# Antibody variants against ATP synthase subunit epsilon

The target is bacterial ATP synthase F1 subunit epsilon: MNLQLITPESAIFKGEVSSVTLPGEMGQLTVLPGHTVLLAKLASGKAKFTAKEGEKVYTLGPGTLEVSNDKVTVLVASATAQ

The starting antibody Fv, numbered sequentially along each chain: VH: EVQLVQSGPELKKPGASVKVSCKASGYSFAIMILNWVRQAPGQGLEWMGWIVVLFGLPTYADDFKGRFVFSLDTSVSTAYLQISSLKAEDTAVYYCEREFTPSNWGQGTLVTVSS VL: DIQVTQSPSSLSASVGDRVTITCITSTDSGKLLNWYQQKPGKVPKLLISGASTLQPGVPSRFSGSGSGTDFTLTISSLQPEDVATYYCLQDGLNLNTFGQGTKVEIK

The predicted pose of the binder on its target:
Amino acid sequence: MNLQLITPESAIFKGEVSSVTLPGEMGQLTVLPGHTVLLAKLASGKAKFTAKEGEKVYTLGPGTLEVSNDKVTVLVASATAQ
Amino acid sequence: EVQLVQSGPELKKPGASVKVSCKASGYSFAIMILNWVRQAPGQGLEWMGWIVVLFGLPTYADDFKGRFVFSLDTSVSTAYLQISSLKAEDTAVYYCEREFTPSNWGQGTLVTVSS
Amino acid sequence: DIQVTQSPSSLSASVGDRVTITCITSTDSGKLLNWYQQKPGKVPKLLISGASTLQPGVPSRFSGSGSGTDFTLTISSLQPEDVATYYCLQDGLNLNTFGQGTKVEIK
């Protein structure tokens, strides 16, 4: 499953991940490999994903999530590594 | 169901400008990431860059910094490629492509630059 | 400076042959490599994303493998409709780079 995390200033992360947990507008959501198509709004909050080099945690501003065919696109106003 | 429809072929003289359009339908334009790809006659594909629609954020490959400008009109769900100071070597098919799975390609726009 | 090199540049094979195309990147790509097919006179089509993920509607005779800098597209049994030029694309953090292409023909 591939994640791209993008802010207005730059692309923050692009790489293979085994899971992504995100602050959905209606609550926490987790995307795993094989997830169906999803379009969702993201609230400000903590994101966590498991990359090859280990677990990554970011504090996100609000934005959008798109999931299709194991590609996860996160477009957010800000992303700060924890 | 996603479609990218590009403007028709263009015949231009050296030194002129051209603006290629790419109109999206069947999906939310605002969350699209659109690539621009060039293919000169008989040659391979060249990635020119991309634009993140939500942010209006273009990124250009090094060879396309300068005369090539990506822009948007979100009111009509359309992306644009503008090429200024056209040269003969700009003769190519220009594609817009949606970064999504399955990916969607526009039909291509032939730009011919000839004296 | 990112370079992506495909080999071979062209090949000719018989129907039913196993075809292998390689793509070597100058920087570690992880699994961020895509394969595209362009049939003569047609627009390109995504076959494989993320090195090995087969796209919907793509025949199962196509497969991809590799990680890091060495990637392979395999056609297990070449069919007449597979006559095309194949491109790999390194999907980088800020920049993408196509390989030069591999033209596949039927003998």

All structures and binding outcomes here are computer predictions, with nothing measured at the bench.

## Light CDR3

Round 1 tries light N96M, which is expected to enhance affinity and becomes the reference, the design to beat. Both side chains only graze target K14. Light N94 gains a hydrogen bond to the backbone of target A11, so any benefit may be indirect.

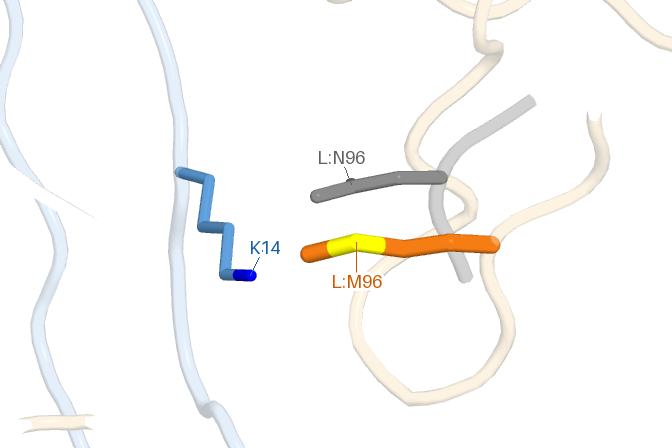
Light N96M near target K14, with the old side chain gray, the new one orange and target residues blue. Each close-up shows one of several predicted models, with close polar atoms joined by dashes; the text follows the consensus of the predictions, so the two can differ.

## Heavy CDR3 and the target's E66 to K71 stretch

With heavy T101F and light T53Y, round 2 is far less likely to bind, by the model, and is dropped. Light Y53 reaches target D70, but heavy 101 leaves target N69 for V37, and heavy Y27 stops packing against target E66. This suggests a shift in how the antibody sits.

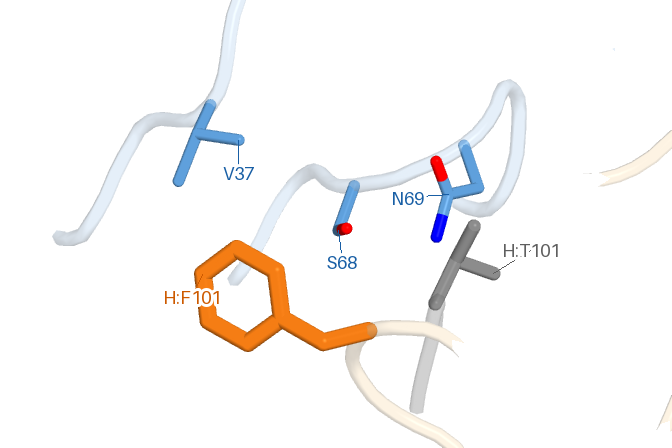
Heavy T101F with target V37, S68 and N69, the old binder laid onto the new pose.

Round 3, heavy E99D/F100A, is expected to enhance affinity greatly, and both changes carry forward. The shorter aspartate keeps the salt bridge to target K71 and adds a hydrogen bond to target Q4. Alanine gives up the ring's packing on target E66 and S68, while heavy T101 gains contact with target K71. Less bulk may let the loop settle against this polar surface, though neither change is tested alone.

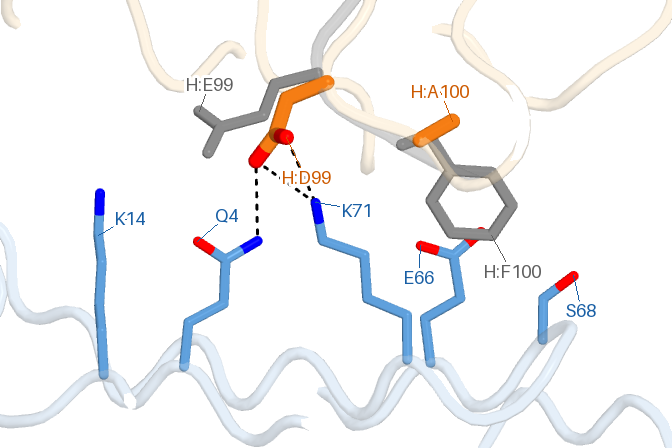
Heavy E99D/F100A with target Q4, K14, E66, S68 and K71.

## Heavy CDR1

Heavy Y27V/I31F in round 4 is expected to reduce affinity, so the reference stays. Valine can supply neither the tyrosine's hydrogen bond to target E66 nor its packing there. Heavy F31 keeps target L39 but trades E66 for T64. Weaker engagement of that glutamate is a plausible cause.

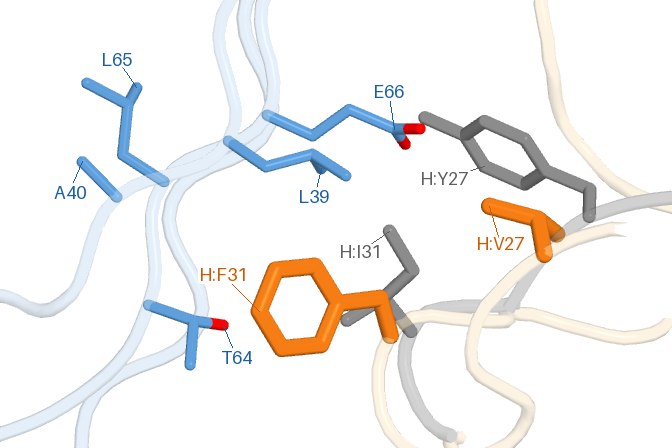
Heavy Y27V/I31F with target L39, A40, T64, L65 and E66.

## The CDR2 loops and heavy CDR3

Round 5 combines heavy L54M/P58K/T101F with light T53Y. The result is more likely to bind, by the model, and takes over as the reference. Heavy M54 packs on target L75 as leucine did, and heavy 58 makes no lasting contact before or after, though neighboring heavy L57 now meets target E9 and S10. Heavy F101 stays on target N69 and K71, adding a backbone hydrogen bond to S68, and light Y53 lies against target N69 and D70.

Those last two changes are the pair from round 2, so their effect appears to depend on context, perhaps the trimmed heavy CDR3 or the accompanying CDR2 changes.

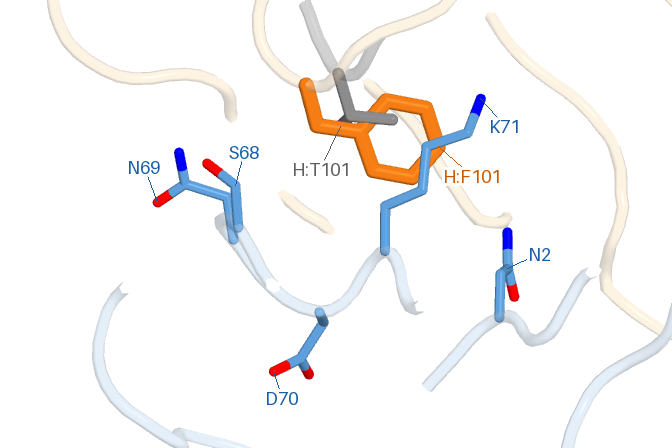
Heavy T101F with target N2, S68, N69, D70 and K71.

## The CDR1 loops

Light G30R, in round 6, leaves predicted affinity about the same and is not kept. Arginine adds a hydrogen bond to the backbone of target K14, and light K31 forms a salt bridge with target E16, while heavy F101 loses its bond to target S68. Exposed polar contacts compete with water, which may limit their value.

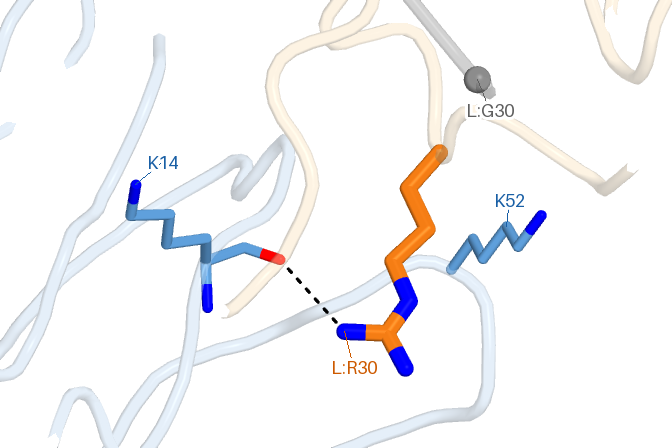
Light G30R with target K14 and K52.

Round 7 tests heavy Y27H, and the model finds binding about as likely as before. Histidine retains the hydrogen bond to target E66 without the packing, suggesting that the bond is the more useful part. Tyrosine stays.

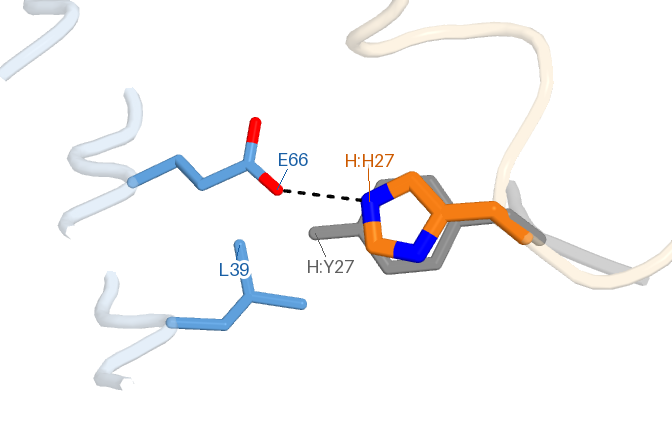
Heavy Y27H with target L39 and E66.

## Heavy CDR2 and the target's I6 and L75

In round 8, heavy F55S is expected to reduce affinity sharply and is rejected. The phenylalanine covers a largely hydrophobic patch formed by target I6, T7, P8, L75 and V76. Serine reaches only P8, and heavy V52 also loses target I6. As a single change, this is good evidence that the model values burying the patch.

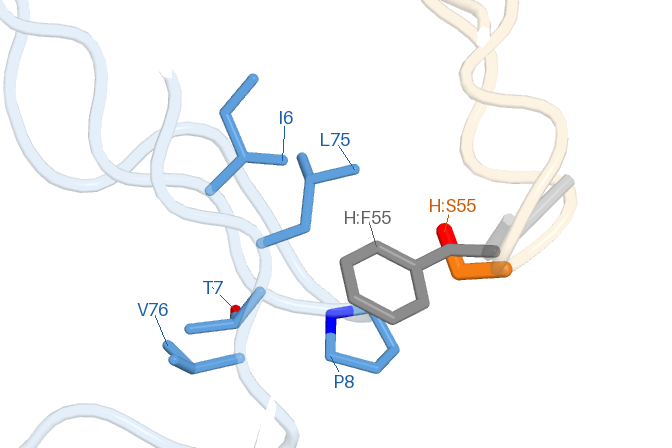
Heavy F55S with target I6, T7, P8, L75 and V76.

Heavy V52L/D99Q makes round 9 much less likely to bind, by the model, and is discarded. Leucine keeps target I6 and adds L75, but heavy W50 loses I6 and heavy L57 loses target E9. Neutral glutamine forfeits the salt bridge to target K71 and the hydrogen bond to Q4. The missing charge is a natural suspect, although crowding by leucine could contribute.

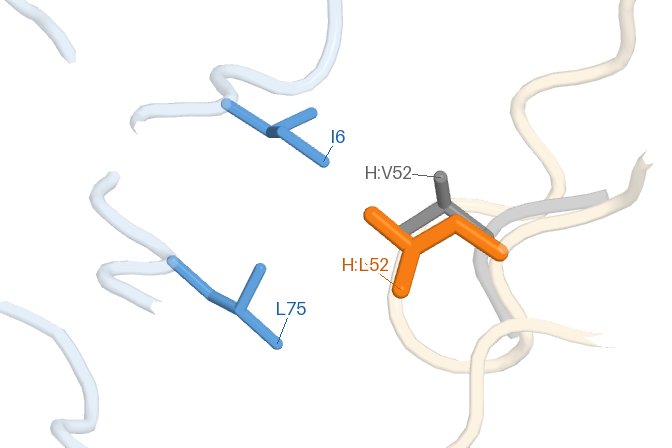
Heavy V52L with target I6 and L75.

For heavy W50Y in round 10, expected affinity hardly moves, and the reference holds. Tryptophan packs on target I6 and K14, whereas tyrosine just brushes A11. That packing seems dispensable.

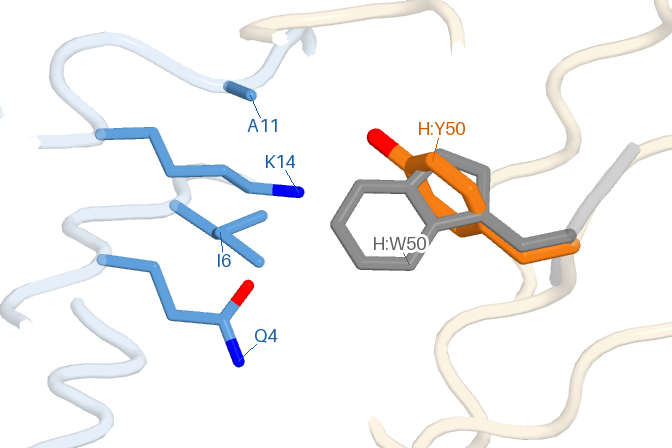
Heavy W50Y with target Q4, I6, A11 and K14.

## The light chain at target K14, and heavy CDR3

Round 11 reverses the first change with light M96N, to no real effect on predicted binding. Either residue merely skims target K14. Methionine is retained, but its earlier advantage does not show in this background, and the contacts do not say why.

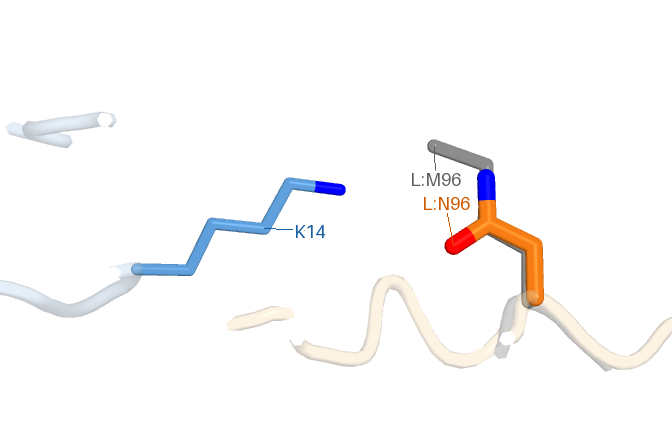
Light M96N beside target K14.

Heavy R98L joins light L32T/Y53L/D91S in round 12, for a large expected loss of affinity, and none is kept. The salt bridges from heavy R98 to target E66 and from light D91 to target K14 both vanish, though serine still hydrogen-bonds to the lysine. Light T32 loses the packing on target K14 and G15, and light L53 keeps target N69 but not D70. Lost charge pairing probably matters, but the blame cannot be divided.

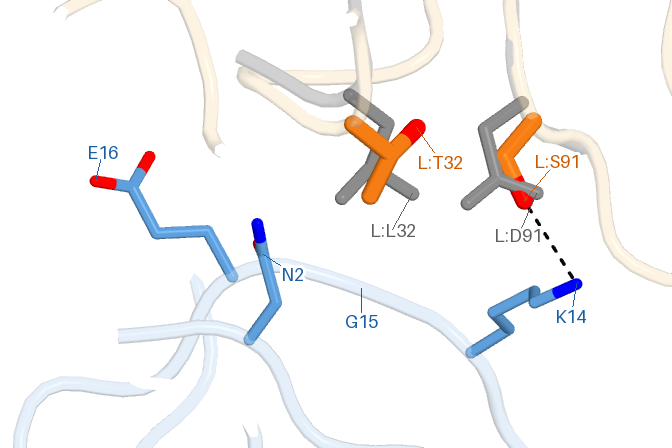
Light L32T/D91S with target N2, K14, G15 and E16.

With heavy F101V, round 13 is about as likely to bind as the reference, by the model, so phenylalanine remains. Valine still packs on target N69 and K71 and keeps the backbone bond to S68, losing the one to N69. An aromatic ring appears unnecessary here.

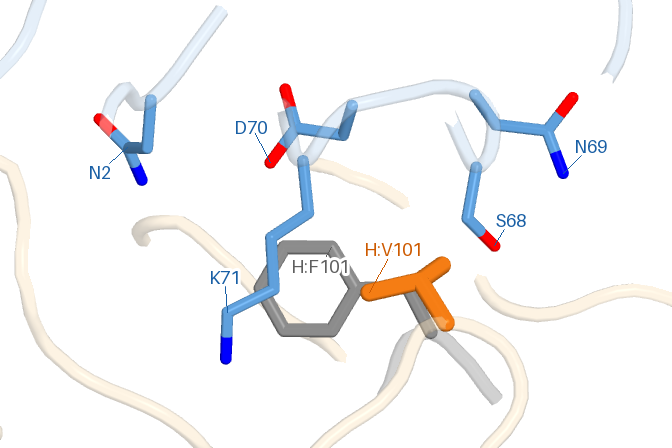
Heavy F101V with target N2, S68, N69, D70 and K71.

## Across the heavy and light loops

Round 14 brings heavy I33T/F55Y/D99K and light G50Q. It is far less likely to bind, by the model, and is set aside. No reliable pose emerges, so the new contacts are unknown. In the reference, heavy I33 and light G50 are marginal contacts, heavy F55 covers the hydrophobic patch, and heavy D99 pairs with target K71. Lysine facing lysine could repel, and a hydroxyl may be costly to bury, but both ideas are conjecture.

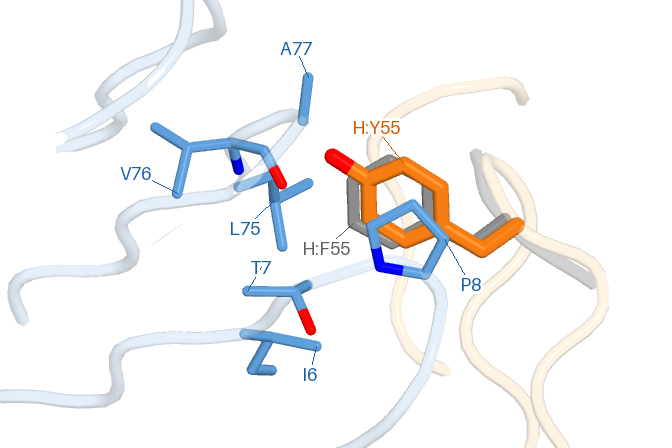
Heavy F55Y with target I6, T7, P8, L75, V76 and A77, the variant laid onto the earlier design's pose.

In round 15, heavy Y27W/R98S/F101T with light L32F is expected to reduce affinity greatly, and the reference stands. Heavy S98 cannot form the salt bridge to target E66, and heavy W27 sits only loosely against that residue. Heavy T101 contacts target S68 and N69 but loses K71, while light F32 spreads onto target N2 and E16. As in round 12, losing the arginine is a likely contributor.

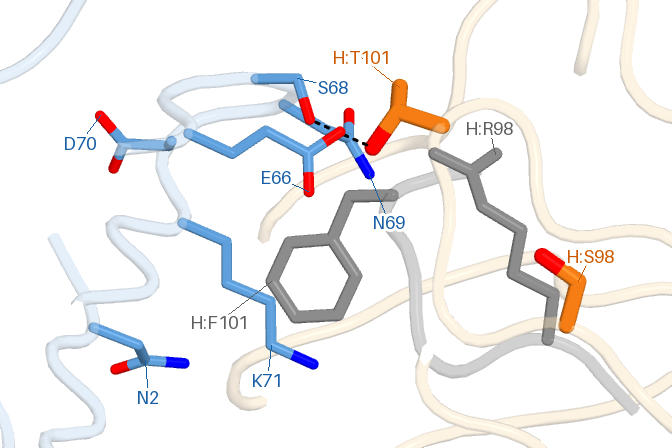
Heavy R98S/F101T with target N2, E66, S68, N69, D70 and K71.

Heavy Y27W alone, in round 16, leaves expected affinity essentially unchanged and is not adopted. With heavy R98 present, tryptophan both hydrogen-bonds to target E66 and packs against it, as tyrosine does. So it cannot by itself account for round 15.

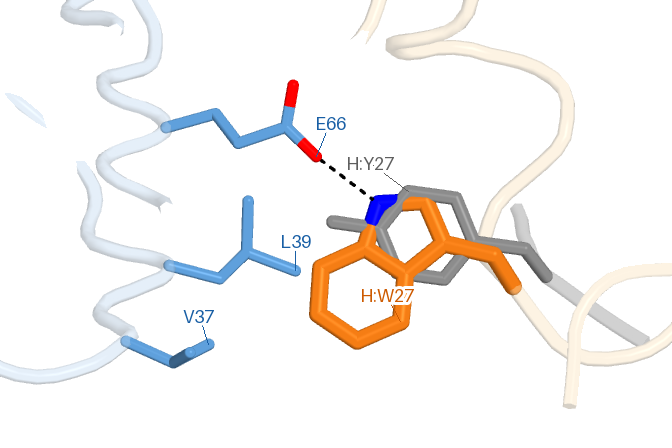
Heavy Y27W with target V37, L39 and E66.

Round 17 pairs heavy I31L/F55N with light G30M/P56F. Predicted affinity drops steeply, and the set is rejected. Heavy L31 keeps target L39, light M30 makes only glancing contact, and light F56 loses the proline's packing on target N69. Heavy N55 hydrogen-bonds to the backbone of target T7 and keeps P8, but uncovers I6, L75 and V76. The resemblance to round 8 points to position 55, without isolating it.

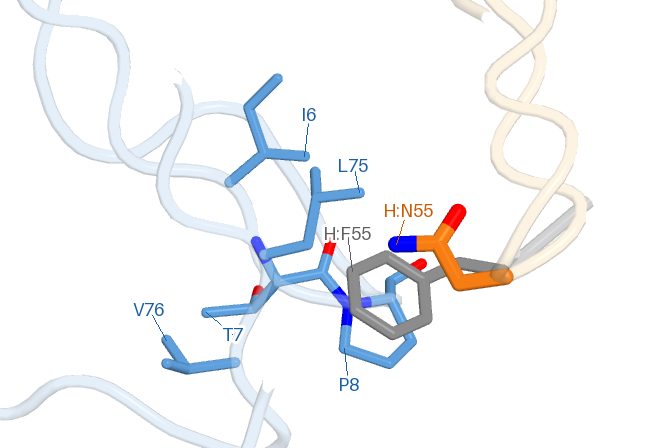
Heavy F55N with target I6, T7, P8, L75 and V76.

## The overall interface

The best design comes from round 5 and carries heavy L54M/P58K/E99D/F100A/T101F and light T53Y/N96M. By the model, it is far more likely to bind than the starting antibody, and its interface is predicted with confidence.

Its sequence is: VH: EVQLVQSGPELKKPGASVKVSCKASGYSFAIMILNWVRQAPGQGLEWMGWIVVMFGLKTYADDFKGRFVFSLDTSVSTAYLQISSLKAEDTAVYYCERDAFPSNWGQGTLVTVSS VL: DIQVTQSPSSLSASVGDRVTITCITSTDSGKLLNWYQQKPGKVPKLLISGASYLQPGVPSRFSGSGSGTDFTLTISSLQPEDVATYYCLQDGLNLMTFGQGTKVEIK

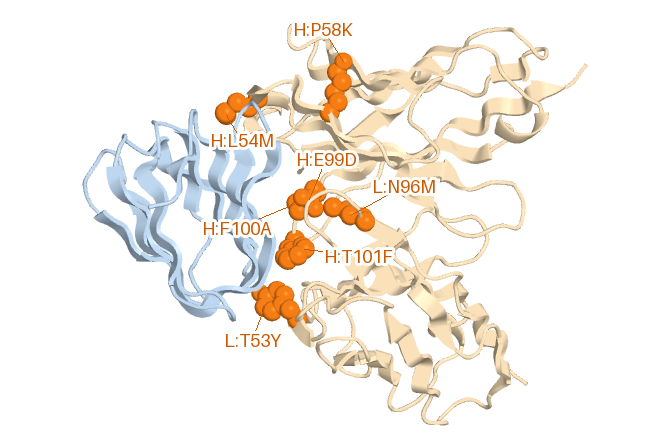
The final complex, with the target pale blue, the binder pale orange and side chains that differ from the start as orange spheres.

The predictions favor a large hydrophobic side chain over target I6, P8, L75 and V76, with phenylalanine at heavy 55 the best-supported choice. They also favor complementary charges: arginine at heavy 98 for target E66, aspartate at heavy 99 for target K71 and Q4, and aspartate at light 91 for target K14. The evidence for those pairs comes from combined changes, so it is less direct.

Heavy 27 suits a ring that can hydrogen-bond to target E66, whether tyrosine, histidine or tryptophan. Around target S68 to K71, the favored arrangement has alanine at heavy 100, phenylalanine or valine at heavy 101, and tyrosine at light 53. Heavy 50 and light 30 and 96 show some latitude in the best design.

The predictions argue against small polar residues at heavy 55, against neutralizing or reversing the paired charges, and against assuming that a change behaves the same way in every background.